The target is a Corynebacterium protein of the Asp23 family (cell envelope-related function), or possibly one domain of it.

Target sequence: MAAFSVTQDAAEAIRDVALSVDGVAGVSGGRMGQAFLRVSGAMIEGIQLIDDTVPHLALHLTYDLSSRRQIPAIVTDVRSAVLALPAFAELALGSNADSDSGAGSDSGSSAGSEPRIDVVFDDAA

Starting binder: SPPRRFEYEEDREEGHDVVRLFDANGRPPSPALLEELKRMFTDQFEGAGFDVRFEKDGEFFVMIARPRQ

Computed backbone of the complex, before any changes:
């Protein structure tokens, strides 16, 4: 079974675009410390790999209390910004590139899962 | 670390959002704080087009929010 992984560039792009959204005060390591992603000998806080076989991530954020923005509005903006990143869309391609799945399959059909991002707020500032 | 008063997450598979309510130390809120948190999240989510309800999960309260059809 091929393991899914996230490049440092993709992880940083996802984190940075989320931080640019009004209403986001920062990232969070998660209530249970689960939102750290290991890349190139470092740890990127704020990203949880939900399943190591598909490109499904959770982004753990700190809510900006002073923003007065509704959380659902912020979540919509964060998801839209992440989904617009080419680096995020390419996660499915990276998953396919690491796969040994060519045996016994006709080529030409799309194979990987669409990348998914879930948004979590588990801190406030 | 900053105070925690809630944890929000999407449950895309169940089709709803979840907010767990805490005091500053991550423990069950006092009755006064609980009412404040319930009011705040009810106002916020209903204003954003969600229907909300509260459930008890052990000693904690959880808001379940579903998008209004």
């Amino acid at each position: 079974m091929a393991a899914f992984s996230v490049t440092q560039d993709a992880a940083e792009a996802i984190r940075d675009v989320a931080l640019s959204v009004d209403g986001v005060a920062g990232v969070s390591g998660g209530r249970m410390g689960q939102a750290f992603l290991r890349v190139s000998g470092a740890m990127i806080e704020g990203i949880q790999l939900i399943d190591d076989t598909v490109p499904h991530l959770a982004l753990h954020l700190t809510y900006d209390l002073s923003s007065r923005r509704q959380i659902p509005a912020i979540v919509t903006d964060v998801r839209s910004a992440v989904l617009a990143l080419p680096a995020f869309a390419e996660l499915a391609l990276g998953s396919n590139a690491d796969s040994d799945s060519g045996a016994g399959s006709d080529s030409g059909s799309s194979a990987g899962s669409e990348p998914r991002i879930d948004v979590v707020f588990d801190d406030a500032a | 670390s900053p105070p925690r008063r809630f944890e929000y997450e999407e449950d895309r598979e169940e089709g709803h959002d979840v907010v767990r309510l805490f005091d500053a130390n991550g423990r069950p809120p006092s009755p006064a704080l609980l009412e404040e948190l319930k009011r705040m999240f009810t106002d916020q989510f209903e204003g954003a087009g969600f229907d909300v309800r509260f459930e008890k999960d052990g000693e904690f309260f959880v808001m379940i929010a579903r998008p209004r059809q």

All structures and binding outcomes here come from computer predictions of the interface, and none has been checked by experiment.

## Design 1: Y8H

Y8, on the binder's first strand, lies against the target's I71, V75 and F121 and shares a backbone hydrogen bond with F121. What does the mutation Y8H do?

Predicted affinity falls, so the starting binder remains the working design. The variant cannot be placed on the target with confidence. Histidine is smaller and more polar than tyrosine, and probably covers this hydrophobic patch less well.

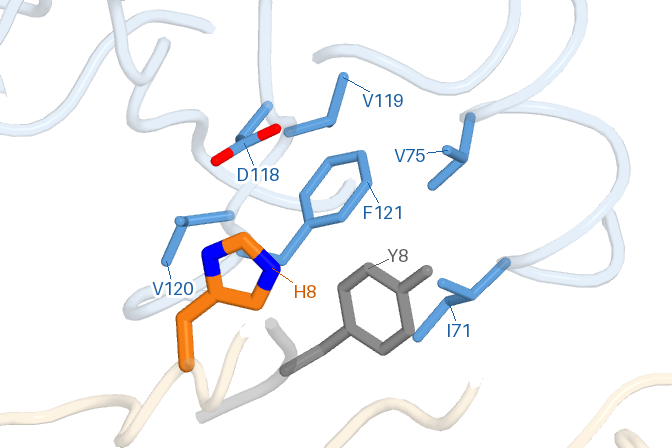
Y8H laid onto the earlier design's pose, with the old side chain in gray, the new one in orange, and target residues including I71, V75 and F121 in blue. Throughout, dashed lines are the polar contacts of just the one model drawn; only those that persist from model to model count as bonds in the text.

## Design 2: E10H

Further along the same strand, E10 forms a salt bridge with the target's R79 but also sits near its negatively charged D118. How does E10H fare?

Computed binding goes down, and the mutation is dropped. No reliable bound structure emerges. Histidine is mostly uncharged at neutral pH, so losing the attraction to R79 may cost more than is saved by easing repulsion from D118.

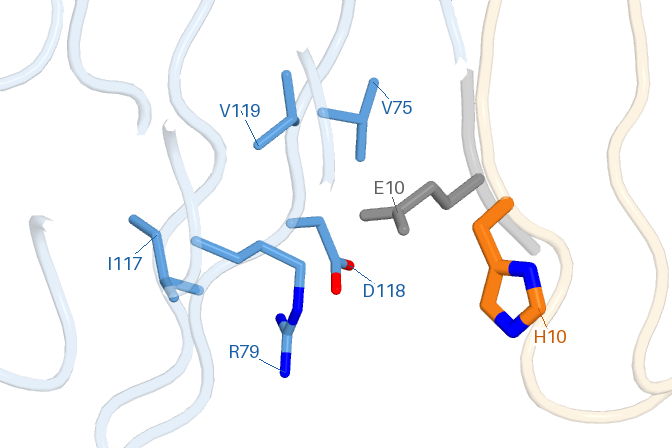
E10H, with target residues including V75, R79 and D118.

## Design 3: E9R

The binder's E9 rests against V120, on a strand of the target. What happens when E9R reverses its charge?

Predicted affinity rises, and E9R enters the working design. R9 still touches V120, while the binder's E13 gains a salt bridge with the target's R116. The benefit may be indirect, through that bridge or through making an acidic binder strand less negative near the target's D118 and D122.

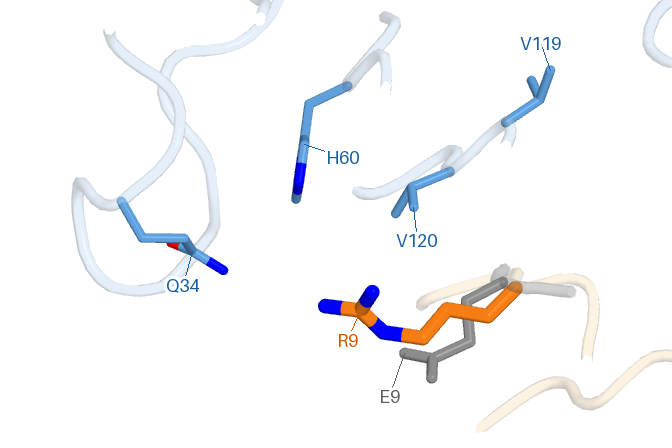
E9R beside the target's Q34, H60, V119 and V120.

## Design 4: Y8W

The ring of the binder's Y8 meets the target's I71, V75 and F121. How does the larger ring system of Y8W suit them?

This design is far less likely to bind, by the model, and Y8 stays. Its position on the target becomes uncertain. Tryptophan offers plenty of hydrophobic surface, but it may be too bulky to fit where the two backbones pair.

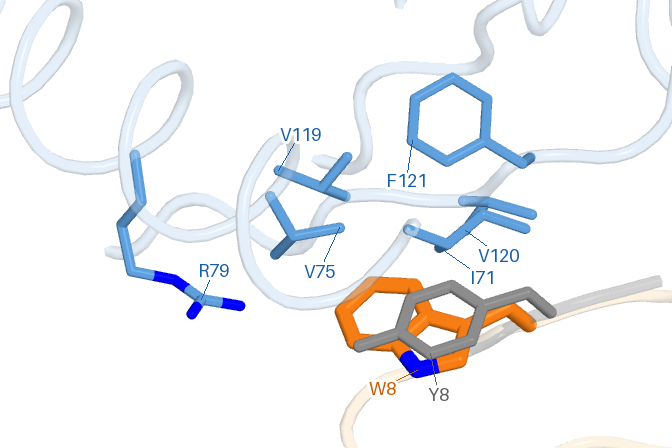
Y8W, with target residues including I71, V75, R79 and F121.

## Design 5: A48M

In the binder's helix, the small A48 touches the target's Q70 and P72. What comes of lengthening it with A48M?

The mutation is predicted to be harmful and is left out. M48 keeps both contacts and reaches the target's A73, but the binder's Q44 and F45 lose touch with target I71, and its E7 with target R31. The longer side chain probably nudges the helix out of place, trading existing contacts for a new one.

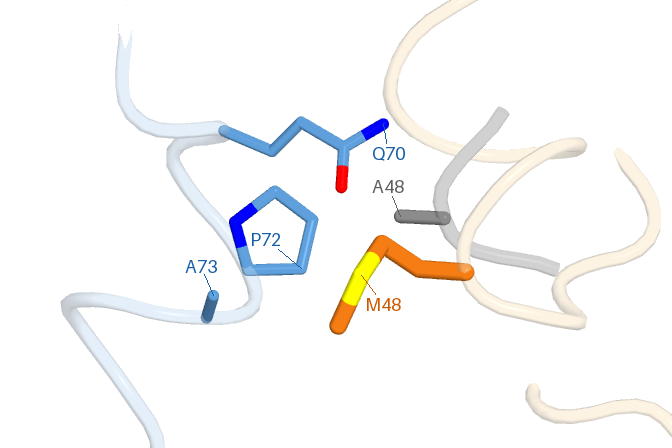
A48M beside the target's Q70, P72 and A73.

## Design 6: Y8M

Y8M puts a flexible, nonpolar chain in place of the binder ring that lies on the target's I71, V75 and F121. Which way does the prediction move?

Computed binding goes down sharply, and the working design keeps Y8. There is no dependable complex to inspect. Since histidine, tryptophan and methionine all fall short, the patch seems to favor a ring of tyrosine's size and shape.

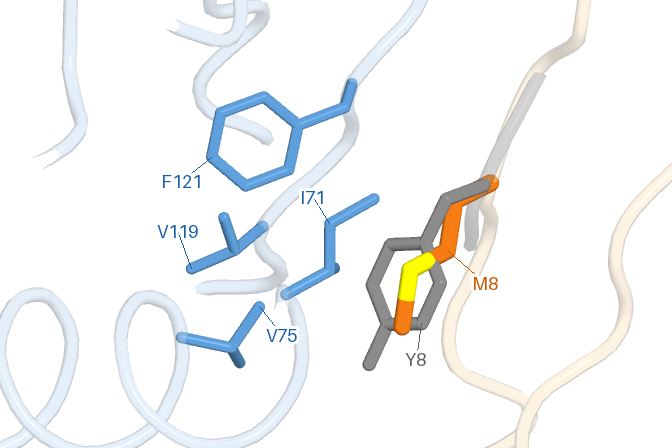
Y8M laid onto the earlier design's pose, with the target's I71, V75, V119 and F121.

## Design 7: F6Y

F6, also on the binder's first strand, sits against the target's I71 and F121. F6Y adds one hydroxyl group, but to what effect?

Predicted affinity falls steeply, so F6 is retained. The model finds no convincing way to seat this variant. A likely reason is that the hydroxyl enters a tight, nonpolar space, where it would crowd its neighbors or shed water without gaining a hydrogen bond.

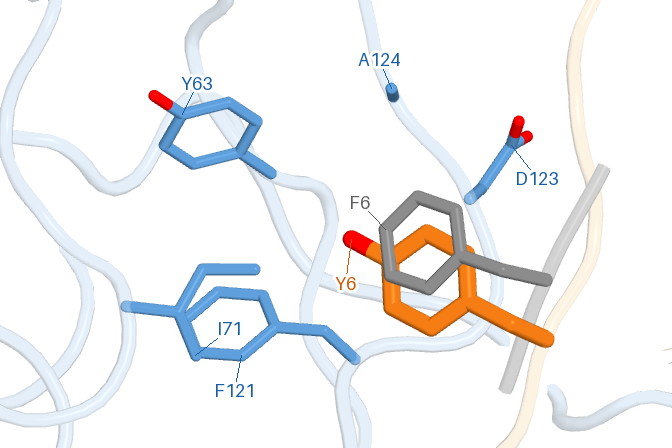
F6Y, with target residues including Y63, I71 and F121.

## Design 8: Q44E

From the binder's helix, Q44 touches the target's Q70 and I71 and hydrogen-bonds to the I71 backbone. What follows when Q44E turns its amide into an acid?

The variant is predicted to bind worse and is set aside. E44 keeps those contacts and adds a backbone hydrogen bond to Q70, while binder E10 gains a bond to the target's V119 backbone. However, the binder's E7 and A48 part from target R31 and Q70, respectively. These mixed changes do not explain the result, though holding a charge against the target's backbone may be costly.

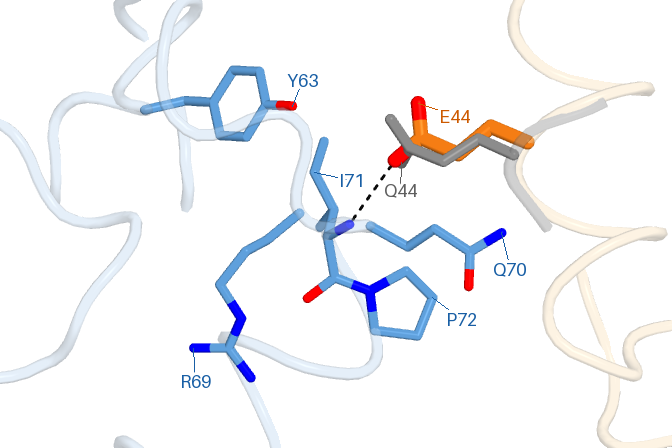
Q44E beside the target's Y63, R69, Q70, I71 and P72.

## Design 9: E10G

In the working design, E10 touches the target's V75 as well as pairing with its R79. What if E10G removes the side chain altogether?

The design is less likely to bind, by the model, and E10 stays. G10 makes a backbone hydrogen bond with the target's V119, but both earlier contacts are gone. The binder's F45 also leaves target I71, and its A48 leaves target Q70. Taken with E10H, this suggests that the salt bridge matters, and glycine may loosen the strand too.

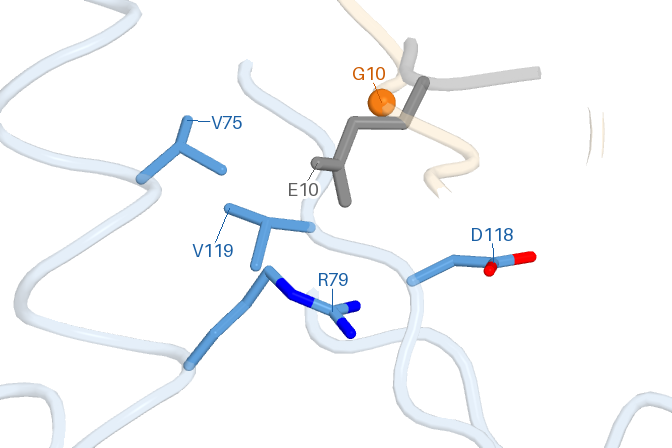
E10G beside the target's V75, R79, D118 and V119.

## Design 10: F50I

F50, on the binder's third strand, leans on the target's P72. How does F50I, an exchange of one hydrophobic residue for another, turn out?

It is predicted to be very harmful and is not carried forward. No trustworthy bound arrangement is found. Isoleucine branches right next to the backbone, which may leave it the wrong shape to meet P72 or to fit within the binder's own fold.

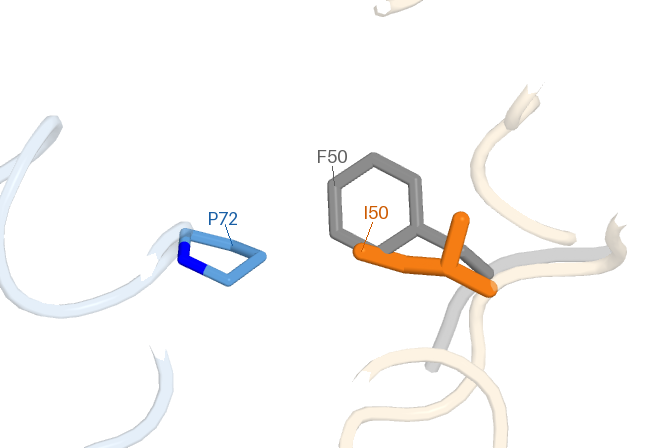
F50I beside the target's P72.

## Design 11: R4F

Near the start of the binder's first strand, R4 only grazes the target's L65 and A124. What does R4F bring?

Predicted affinity rises greatly, and R4F joins E9R in the working design. F4 itself just brushes L65, but the binder's P2 now meets target A124, and its R5 and E7 form salt bridges with target D123 and R31, respectively. An uncharged ring plausibly suits the nonpolar surroundings and helps this whole end of the strand settle.

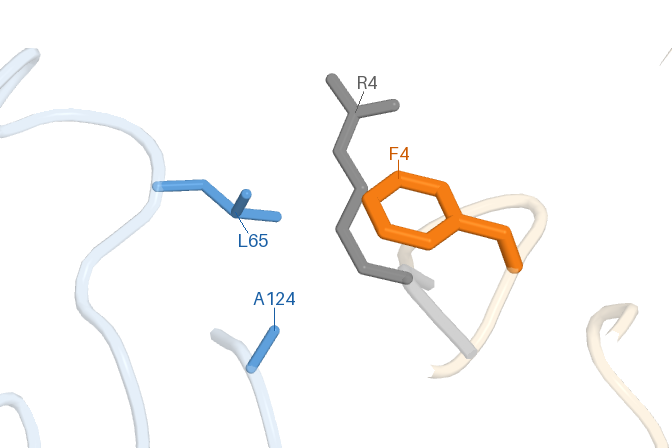
R4F beside the target's L65 and A124.

## Design 12: Q44N

The binder's Q44 now hydrogen-bonds to the target's Y63 and I71 backbone, while touching Q70 and I71. What happens when Q44N shortens it by one carbon?

Computed binding goes up, and the working design takes on Q44N. N44 keeps both hydrogen bonds and the Q70 contact, and adds a bond to the backbone of target R69. It no longer packs against I71, but the binder's F41 now does, and its F4 settles onto target L65. The shorter neutral amide appears to match this stretch of backbone more closely.

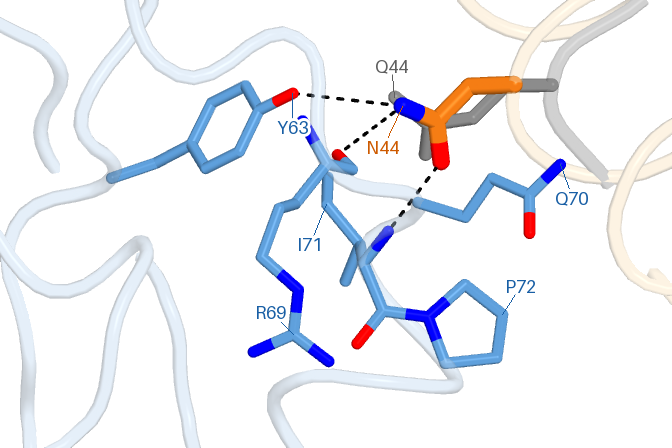
Q44N beside the target's Y63, R69, Q70, I71 and P72.

## Design 13: A32E

A32 lies in the binder's helix and has no lasting contact with the target. Does the charge added by A32E make a difference?

Predicted affinity is about the same, so the working design keeps A32. E32 makes no steady contact either, and is probably too distant to matter.

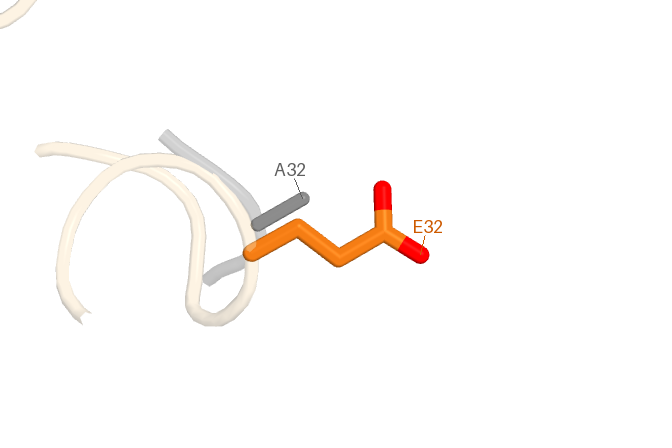
A32E, with no target residue near enough to draw.

## Design 14: H16Q

On the binder's second strand, H16 has no regular partner on the target. What is the effect of H16Q?

The mutation is predicted to be harmless, but offers no advantage and is not adopted. Q16 also stays off the target. The binder's R12 gains a salt bridge with target D118, which apparently adds little.

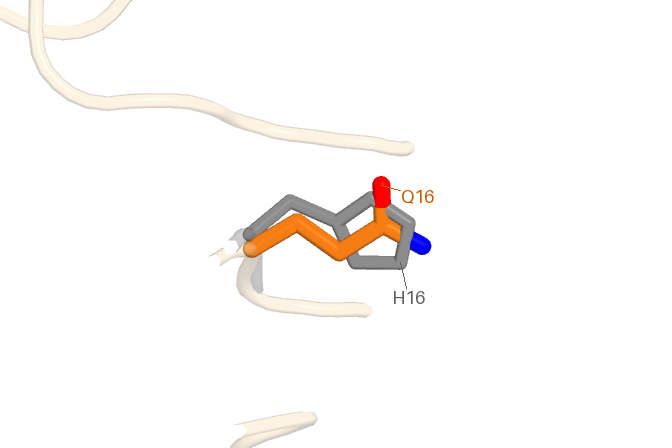
H16Q, with no target residue within drawing range.

## Design 15: F22Y

F22, on the same binder strand, lies against the target's R31. How is the extra hydroxyl of F22Y received here?

Computed binding holds roughly steady, and F22 stays. Y22 keeps the contact, although the binder's E7 loses its salt bridge with R31. The contrast with F6Y probably reflects the setting, since a hydroxyl is easier to accommodate beside a loop arginine than among nonpolar side chains.

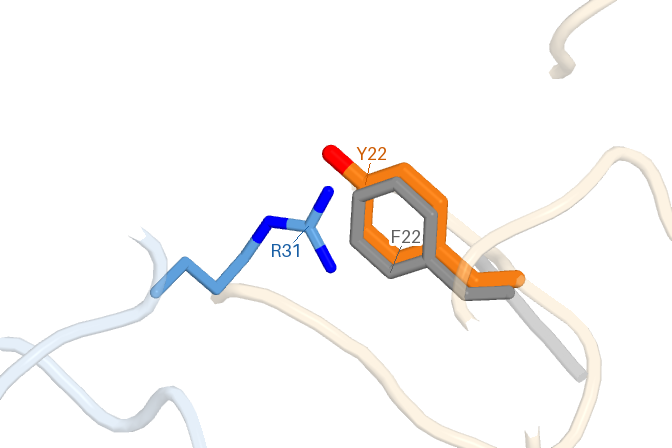
F22Y beside the target's R31.

## Design 16: A24P

A24 sits in a binder loop without consistently touching the target. What does stiffening the backbone with A24P do?

The variant is predicted to bind about as well, and the working design is unchanged. P24 finds no steady partner, and the binder's P2 loses a contact with target L65. The loop seems able to accept proline.

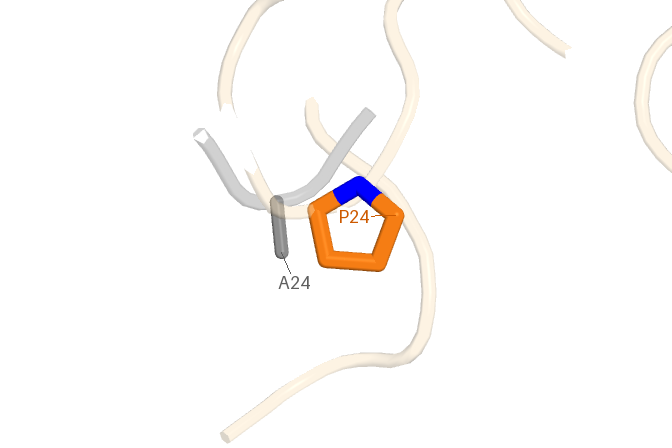
A24P, with no target residue close enough to show.

## Design 17: F50L

The binder's F50 still rests on the target's P72. Where does F50L leave the prediction?

Predicted affinity hardly moves, and F50 is kept. L50 maintains the contact with P72, so an aromatic ring appears unnecessary. Leucine branches farther from the backbone than isoleucine, which may explain the contrast with F50I, although that mutation belongs to an earlier working design.

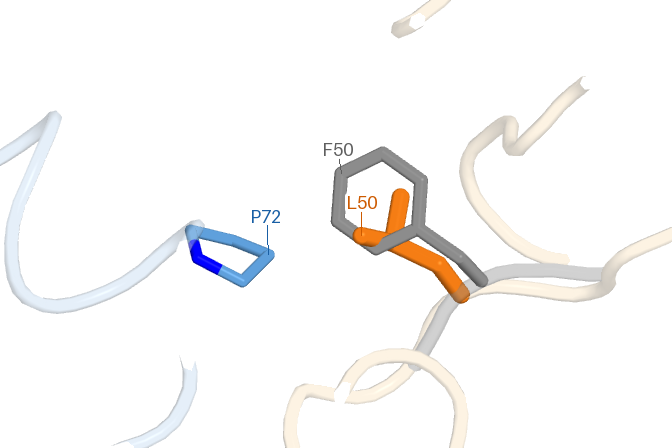
F50L beside the target's P72.

## Design 18: R5T

In the working design, R5 on the first strand makes only glancing contact with the target's D122. What changes with R5T?

The design is about as likely to bind, by the model, and R5 remains. T5 skims the target's R31, D122, D123 and A124. Binder P2 reaches target A125, while binder E7 trades its salt bridge with R31 for simple contact. These small shifts may cancel out.

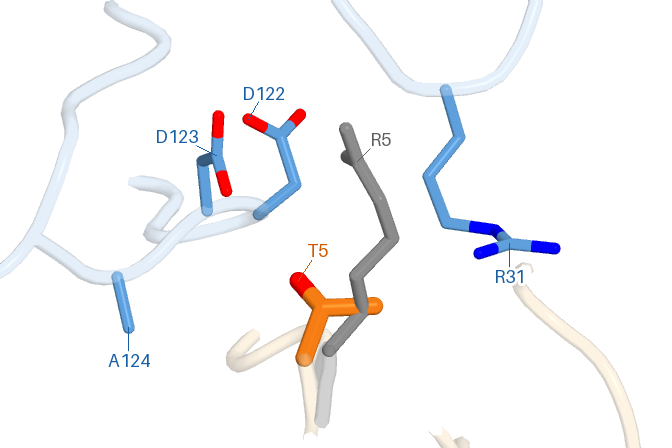
R5T beside the target's R31, D122, D123 and A124.

## Design 19: G47S

G47, in the binder's helix, hydrogen-bonds through its backbone to the target's Q70. What happens when G47S gives it a small polar side chain?

Computed binding stays about level, and the mutation is not taken up. S47 also bonds to Q70, and the binder's R12 gains a hydrogen bond to the target's I117 backbone. There seems to be room for serine, but little reward.

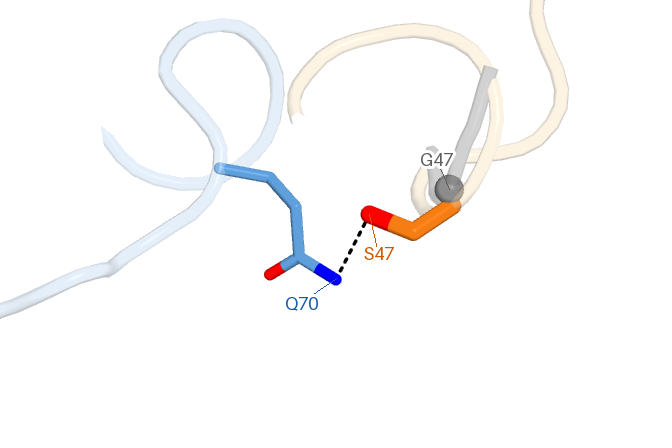
G47S beside the target's Q70.

## What the predictions favor

The best design overall carries E9R, R4F and Q44N, and is predicted to bind far better than the starting binder.

Final binder: SPPFRFEYREDREEGHDVVRLFDANGRPPSPALLEELKRMFTDNFEGAGFDVRFEKDGEFFVMIARPRQ

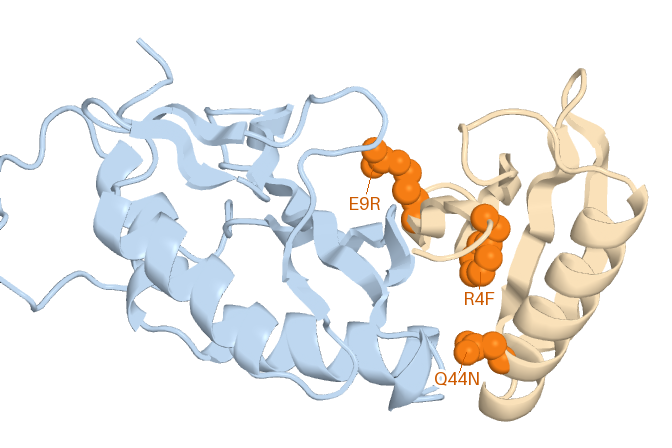
The final complex, with the target in pale blue, the binder in pale orange and the side chains that differ from the start as orange spheres.

The predictions favor a binder that pairs a strand with the target's backbone at F121 and closely covers the hydrophobic surface of I71, P72, V75 and F121. On that strand they prefer phenylalanine at position 6 and tyrosine at 8. The binder's F41, F45, a small A48, and phenylalanine or leucine at 50 complete the cover.

Around this core, they favor glutamate at binder position 10 to pair with target R79, and the short neutral amide of asparagine at 44 to bond with target Y63 and the backbone of R69 and I71. Phenylalanine is strongly preferred to arginine at binder position 4, beside target L65, and arginine is preferred to glutamate at 9. The mutations tried at binder positions 5, 16, 22, 24, 32 and 47 make little predicted difference.

The changes to avoid in the binder, by these predictions, are a hydroxyl at 6, a different size or shape at 8, loss of the acid at 10, a negative charge at 44, a long side chain at 48 and isoleucine at 50.